Researcher: The target is the bacterial pyrroloquinoline quinone biosynthesis protein PqqD.

Target sequence: MIIRKDAVYVPSEDIVAREIEGEIIIVPLAAGIGDMEDELYALNETGKAIWKLLDGRKSLEGVIATLSHDFEAEPDEVEGDVLGLVEELLKRRMLVEAESVR

Starting minibinder: SITRELRRLLRKLIKKNLPIKEIRKAMKKFLEKTLGIKSISERFEKLLKKFEIYFIVIVSMAQKGEISEKQLERGIKILEELVEDLEREAQ

Predicted complex (target, then binder):
Amino acid sequence: MIIRKDAVYVPSEDIVAREIEGEIIIVPLAAGIGDMEDELYALNETGKAIWKLLDGRKSLEGVIATLSHDFEAEPDEVEGDVLGLVEELLKRRMLVEAESVR
Amino acid sequence: SITRELRRLLRKLIKKNLPIKEIRKAMKKFLEKTLGIKSISERFEKLLKKFEIYFIVIVSMAQKGEISEKQLERGIKILEELVEDLEREAQ
């Protein structure tokens, strides 16, 4: 699986997500979304911050930069967190690459 | 049938603006009335947890207009499948 940092990623239309009791719960609406052991996916505080920026407005580079700035965190640590989450969500088909005009 | 009663409940709740606590309460009343909950299998518990999360998420988002009609119908069909599975497991 190849994740392109210059690409834009957005939530799949085949999921819905809602914050319940401090976690975002991603709920599949179609077959084949999620992993075989657990179809639902919960996001902790770090995952919530990343998820809210995956709204089609920024490439992953932009997401990493925004989070590094806002949390005053090491960019390499933020990059690891972002790429790790994106990889998990892509494997589960909960995230898709948005069509790029340019 | 239990799925018909579920669909009627969902349509009633979606038209309201209830906090999650009240959504959960309505769900529990429906299940108690229709399934007669007792000591149960591990599979039943897994299905029940999944049904609860779907029910709360789908209803709460629909109440706020945060879900499309297409997404809502898909969510309702998943809830119908889950409650039918729960009914079979409760036999």

Modeller: All structures and outcomes here are computed predictions, untested by experiment.

Researcher: Which way does swapping the binder's isoleucine 40 to glutamate shift affinity?

Modeller: Upward; predicted affinity rises sharply, and this becomes the best design so far. Position 40 lies in a loop, and neither side chain makes lasting contact with the target, so the contacts don't explain the gain.

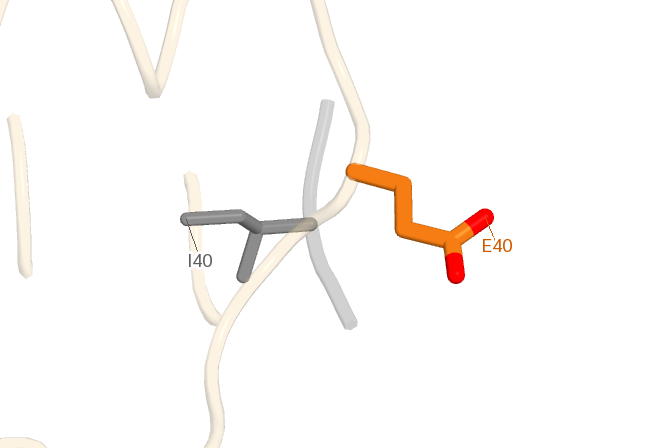
Isoleucine 40 to glutamate, with the old side chain gray and the new one orange; target residues, blue in the close-ups, are too distant to appear here. Each close-up shows one of several predicted models, with close polar atoms joined by dashes; only those that persist from model to model count as bonds in the text.

Researcher: With Glu40 kept, is binding better or worse after tyrosine 54 to phenylalanine plus glutamate 66 to tyrosine?

Modeller: Far worse, by prediction, with no reliable placement of the binder. Tyr54, in helix 3, lies against the target's Val27, Pro28 and Leu40 and hydrogen-bonds to the Pro28 backbone. The binder's loop residue Glu66 forms a salt bridge with the target's Arg18. The swaps remove both the hydroxyl and the negative charge, and either loss could be responsible.

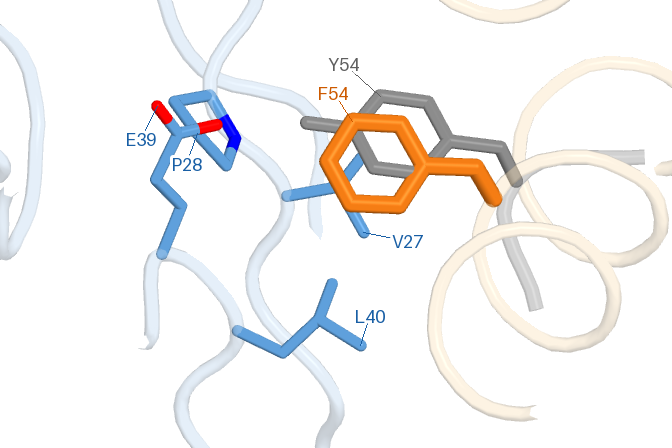
Tyrosine 54 to phenylalanine, with the target's Val27, Pro28, Glu39 and Leu40.

Researcher: Do isoleucine 53 to lysine and isoleucine 78 to tryptophan favour or disfavour the complex?

Modeller: Neither; predicted complex formation is about the same, so the swaps aren't kept. In helix 3, Lys53 retains isoleucine's contact with the target's Leu40, adding Ile25 and a salt bridge to Glu23. In helix 4, Trp78 leaves the target's Leu29 for Pro28 and Gly34 through Met36, hydrogen-bonding to the Pro28 backbone. However, the binder's Tyr54 loses its bond to that backbone, and Lys50 trades its salt bridge with the target's Glu39 for backbone bonds. Gains and losses may cancel.

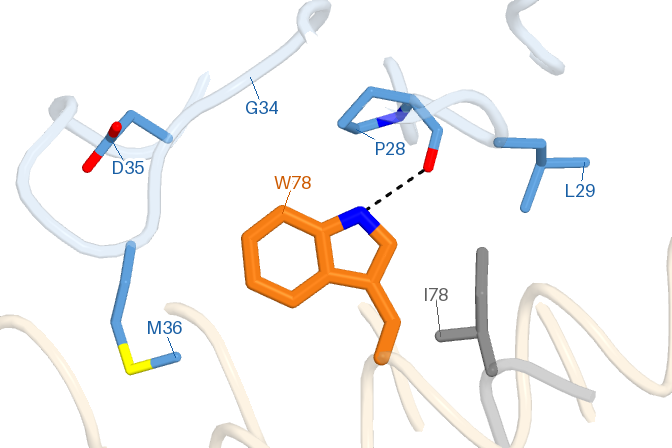
Isoleucine 78 to tryptophan, with the target's Pro28, Leu29, Gly34, Asp35 and Met36.

Researcher: Where does arginine 74 to histidine move affinity?

Modeller: Downward; predicted affinity drops. From helix 4, Arg74 forms a salt bridge with the target's Asp14 and rests on Leu29. Histidine keeps only the Leu29 contact. It is shorter and mostly uncharged, so the lost charge pairing is the likely cost.

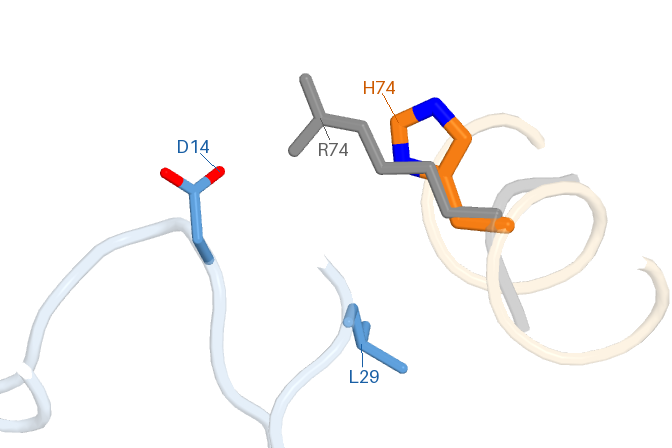
Arginine 74 to histidine, with the target's Asp14 and Leu29.

Researcher: Does the design with isoleucine 56 to valine bind better or worse than the best design so far?

Modeller: Neither; modelled binding looks about equal, and isoleucine stays. Both side chains only graze the target's Ile20 from helix 3, so trimming a carbon probably sacrifices little.

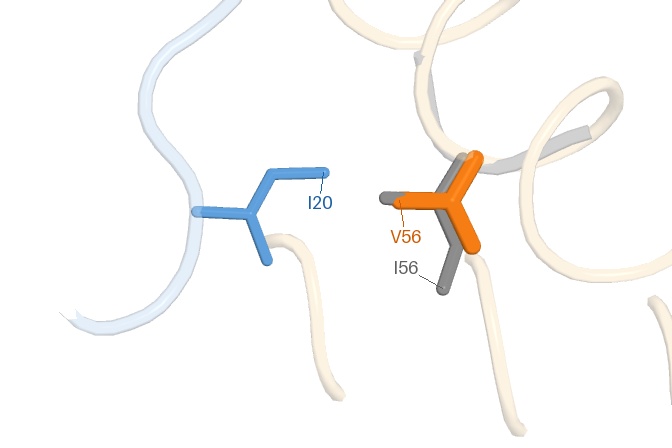
Isoleucine 56 to valine, with the target's Ile20.

Researcher: Is the complex favoured or disfavoured by lysine 50 to glutamine together with valine 57 to glutamate?

Modeller: Strongly disfavoured in the prediction, which finds no dependable binding arrangement. Both sit in helix 3, where Lys50 pairs with the target's Glu39 and Val57 sits against its Val27. Glutamine removes a charge, while glutamate brings one to a hydrophobic strand surface. Burying that carboxylate is plausibly costly, though this design can't separate the two effects.

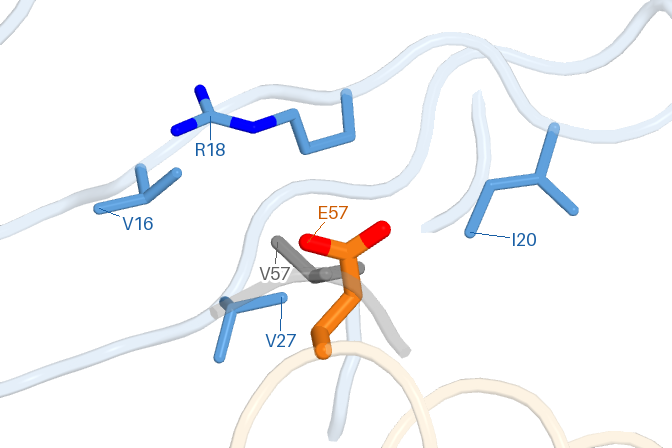
Valine 57 to glutamate, with the target's Val16, Arg18, Ile20 and Val27.

Researcher: In which direction does lysine 64 to glutamine take affinity?

Modeller: Neither direction; predicted affinity is essentially unchanged, so lysine remains. Lys64, in helix 3, lies along the target's Arg18, bringing positive charges close together. Glutamine removes that repulsion but also most of the contact, which may leave no net benefit.

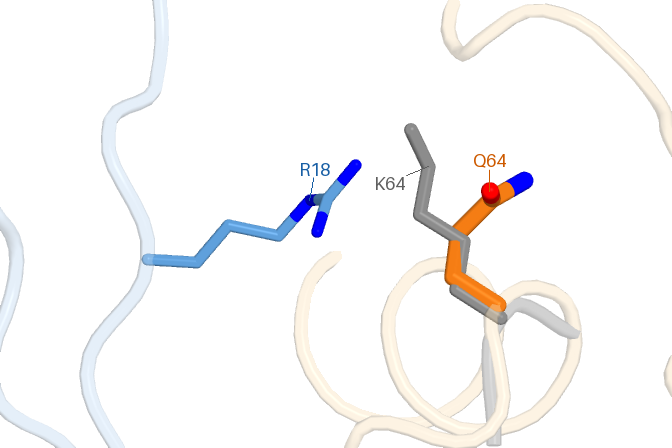
Lysine 64 to glutamine, with the target's Arg18.

Researcher: Is binding better or worse with the binder's isoleucine 20 to leucine?

Modeller: Neither; computed binding is about level, and the swap isn't kept. From helix 2, isoleucine just brushes the target's Arg18 and Ile20, and leucine brushes only Arg18. The binder's Lys64 also slips off Arg18. These contacts appear too marginal to matter much.

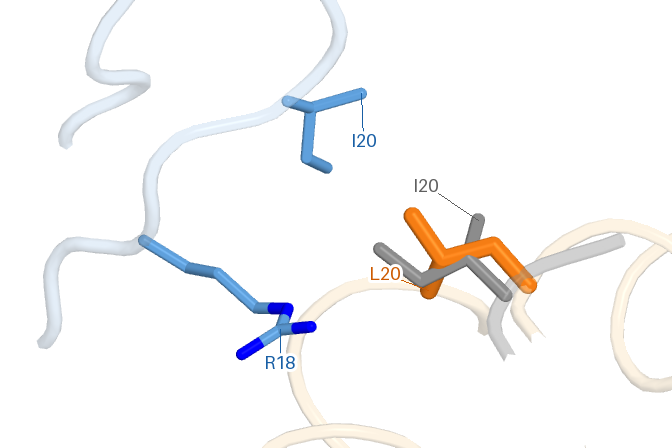
The binder's isoleucine 20 to leucine, with the target's Arg18 and Ile20.

Researcher: Does methionine 61 to alanine favour or disfavour complex formation?

Modeller: It favours it in the prediction, making this the best design so far. Met61, in helix 3, touches the target's Val16 and Arg18, while alanine touches only Arg18. The binder's Val57 now reaches Val16, and its Ile20 and Ile56 settle against the target's Ile20. Ser60 loses its packing against Arg18, but Lys64's charge is no longer close to that arginine. The smaller side chain may let the helix seat more snugly on the target's strands.

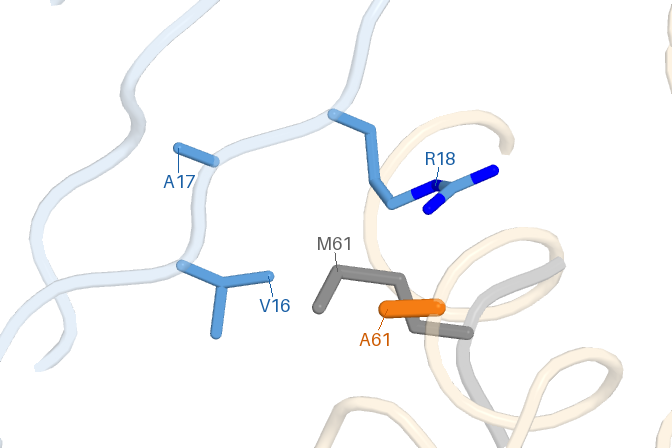
Methionine 61 to alanine, with the target's Val16, Ala17 and Arg18.

Researcher: With Ala61 carried forward, how does affinity respond to lysine 50 to histidine plus serine 60 to tyrosine?

Modeller: Predicted affinity falls. His50 gives up the salt bridge to the target's Glu39 and lies against Met36 and Leu40. Further along helix 3, Tyr60 replaces serine's hydrogen bond to the target's Arg18 with packing against Arg18 and Ile20. The rings may fit poorly or fail to repay the lost polar contacts, but neither swap can be singled out.

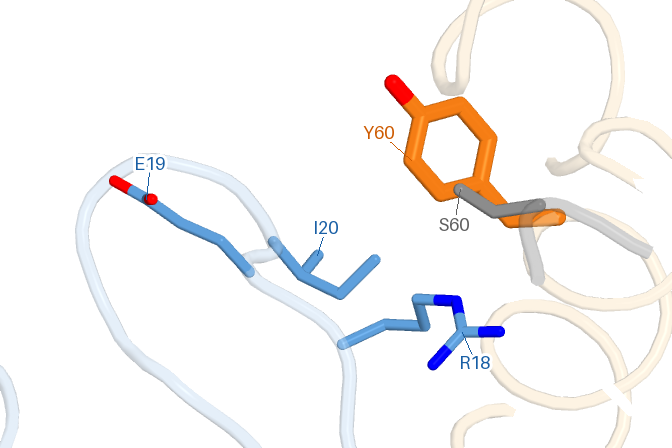
Serine 60 to tyrosine, with the target's Arg18, Glu19 and Ile20.

Researcher: With tyrosine 54 to leucine and serine 60 to valine, does the design bind the target better or worse?

Modeller: Much worse, as modelled. Leu54 still touches the target's Val27 but loses both the packing and the backbone hydrogen bond at Pro28. Val60 touches the target's Arg18 without serine's hydrogen bond, and the binder's Ile58 comes away from the target's Val16. Both swaps remove a bonding hydroxyl, so either or both may account for the drop.

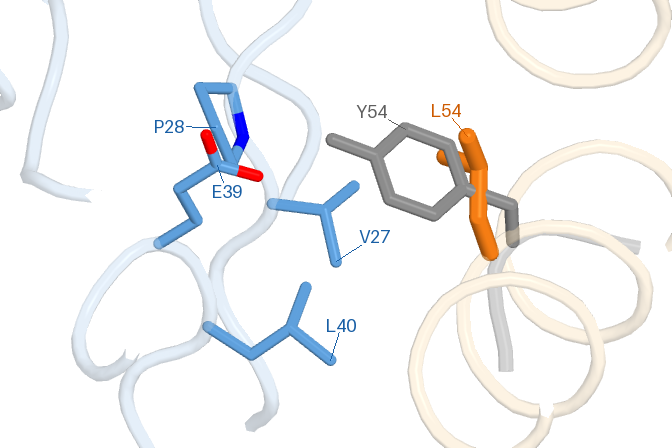
Tyrosine 54 to leucine, with the target's Val27, Pro28, Glu39 and Leu40.

Researcher: Is the complex favoured or disfavoured by glutamine 71 to histidine?

Modeller: Disfavoured, the prediction says. Gln71, in helix 4, hydrogen-bonds to the target's backbone at Glu13 and Ile15 and touches Leu29. Histidine keeps the Glu13 and Leu29 contacts but misses Ile15. The binder's Ile58 also loses the target's Val16, although its Ile20 gains the target's Glu21. Glutamine's flexible amide, able to donate and accept hydrogen bonds, probably matches this backbone better than a rigid ring.

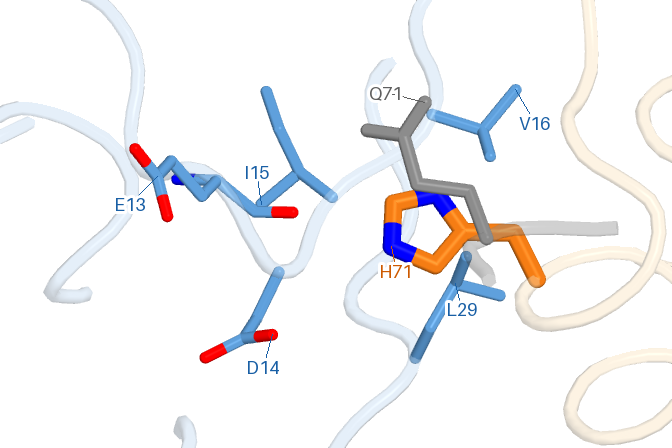
Glutamine 71 to histidine, with the target's Glu13 through Val16 and Leu29.

Researcher: Which way does affinity go with the binder's isoleucine 20 to glutamate?

Modeller: Neither way; expected affinity stays about the same, and isoleucine is retained. Glutamate loses the contact with the target's Ile20 and sits near the like charge of Glu21. That sounds unfavourable, but together with the leucine result it suggests a tolerant position at the interface's edge.

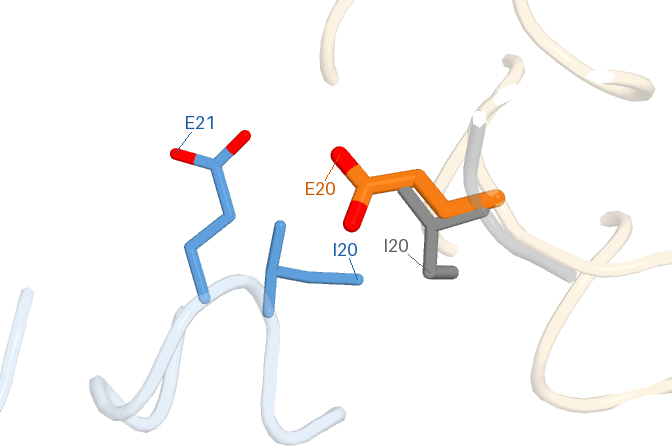
The binder's isoleucine 20 to glutamate, with the target's Ile20 and Glu21.

Researcher: After swapping arginine 74 to lysine, does the binder hold the target more or less tightly than the best design so far?

Modeller: Neither; predicted binding is comparable, so arginine stays. Lysine preserves both the salt bridge to the target's Asp14 and the contact with Leu29. Since histidine loses that bridge and fares worse, a long, positively charged side chain seems to be what counts.

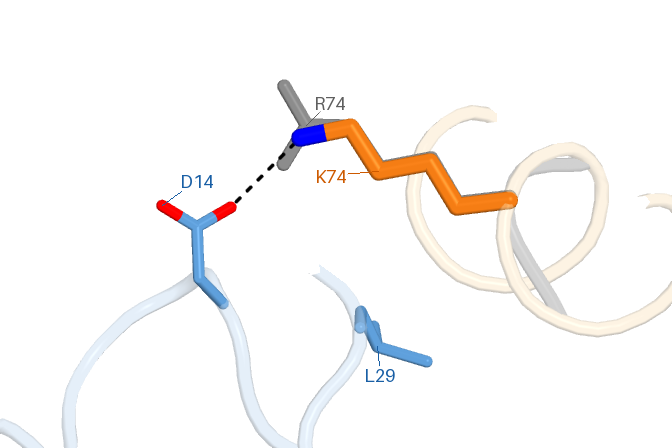
Arginine 74 to lysine, with the target's Asp14 and Leu29.

Researcher: Does glycine 75 to glutamine favour or disfavour the complex?

Modeller: It disfavours the modelled complex. Gly75, in helix 4, hardly reaches the target's Leu29. Glutamine presses against it and hydrogen-bonds to the Pro28 backbone. The binder's Tyr54 loses its hold on Pro28 and bonds to the target's Glu39 instead. Its Ser60 gains contact with the target's Arg18, while the two chains' Ile20 residues separate. The added bulk seems to displace Tyr54 into a less useful arrangement.

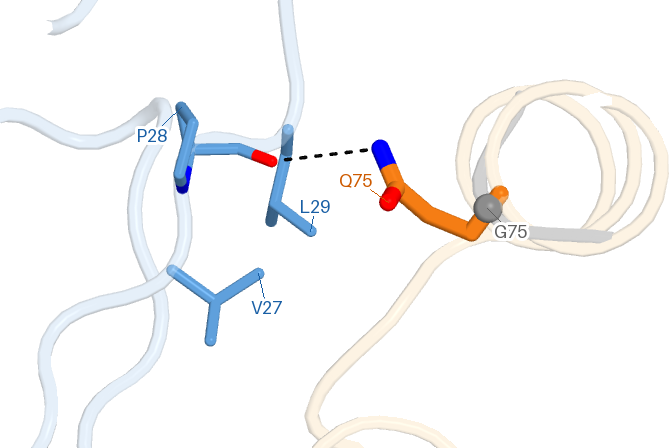
Glycine 75 to glutamine, with the old binder laid onto the new pose beside the target's Val27, Pro28 and Leu29.

Researcher: How does affinity shift with lysine 50 to leucine plus isoleucine 78 to alanine?

Modeller: Upward; predicted affinity rises, and both swaps are kept. Leu50 exchanges the salt bridge with the target's Glu39 for hydrophobic contact with Leu40. Ala78 gives up the target's Leu29 and lightly touches Ile33. In helix 3, the binder's Arg43 gains a salt bridge to the target's Asp35, and Lys46 hydrogen-bonds to the backbone of Gly34 and Met36. This stretch of the target may nestle closer, though neither swap can take the credit alone.

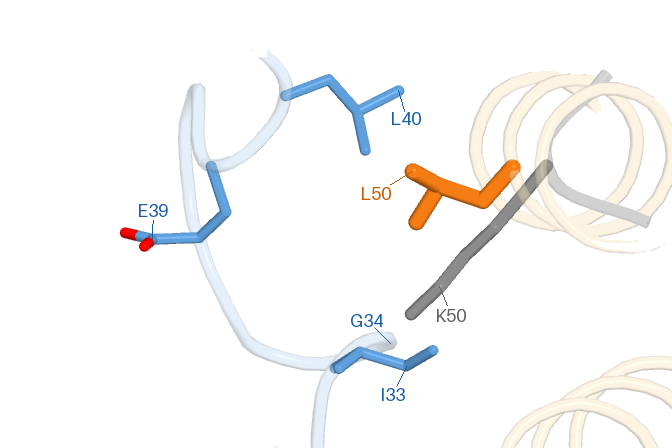
Lysine 50 to leucine, with the target's Ile33, Gly34, Glu39 and Leu40.

Researcher: Which design is best overall, and what does this target want?

Modeller: That last design, carrying Glu40, Leu50, Ala61 and Ala78. It has a confidently modelled interface and is predicted to bind far better than the start.

Final sequence: SITRELRRLLRKLIKKNLPIKEIRKAMKKFLEKTLGIKSESERFEKLLKLFEIYFIVIVSAAQKGEISEKQLERGIKALEELVEDLEREAQ

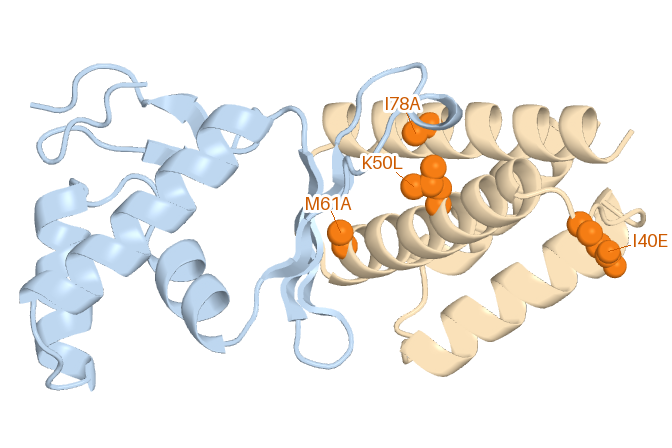
The whole final complex, with the target pale blue, the binder pale orange and side chains that differ from the start as orange spheres.

Modeller: The predictions favour a hydrophobic face on helix 3, with Leu50, Ile53, Tyr54, Val57 and Ile58 covering the target's Val16, Ile25, Val27 and Leu40. Polar groups complete the fit: the binder's Tyr54 and Gln71 bond to the target's backbone, Ser60 and Glu66 meet its Arg18, Arg43 meets its Asp35, and arginine or lysine at 74 pairs with its Asp14.

They also favour small residues at binder positions 61 and 75, alanine at 78 alongside Leu50, and, for reasons the contacts don't reveal, glutamate at 40. Positions 20, 56 and 64 tolerate the swaps tried. The predictions argue against histidine at 71 or 74 and glutamine at 75. Replacing Tyr54, Ser60 or Glu66, or putting a charge at 57, also looks risky, though that evidence comes only from paired swaps.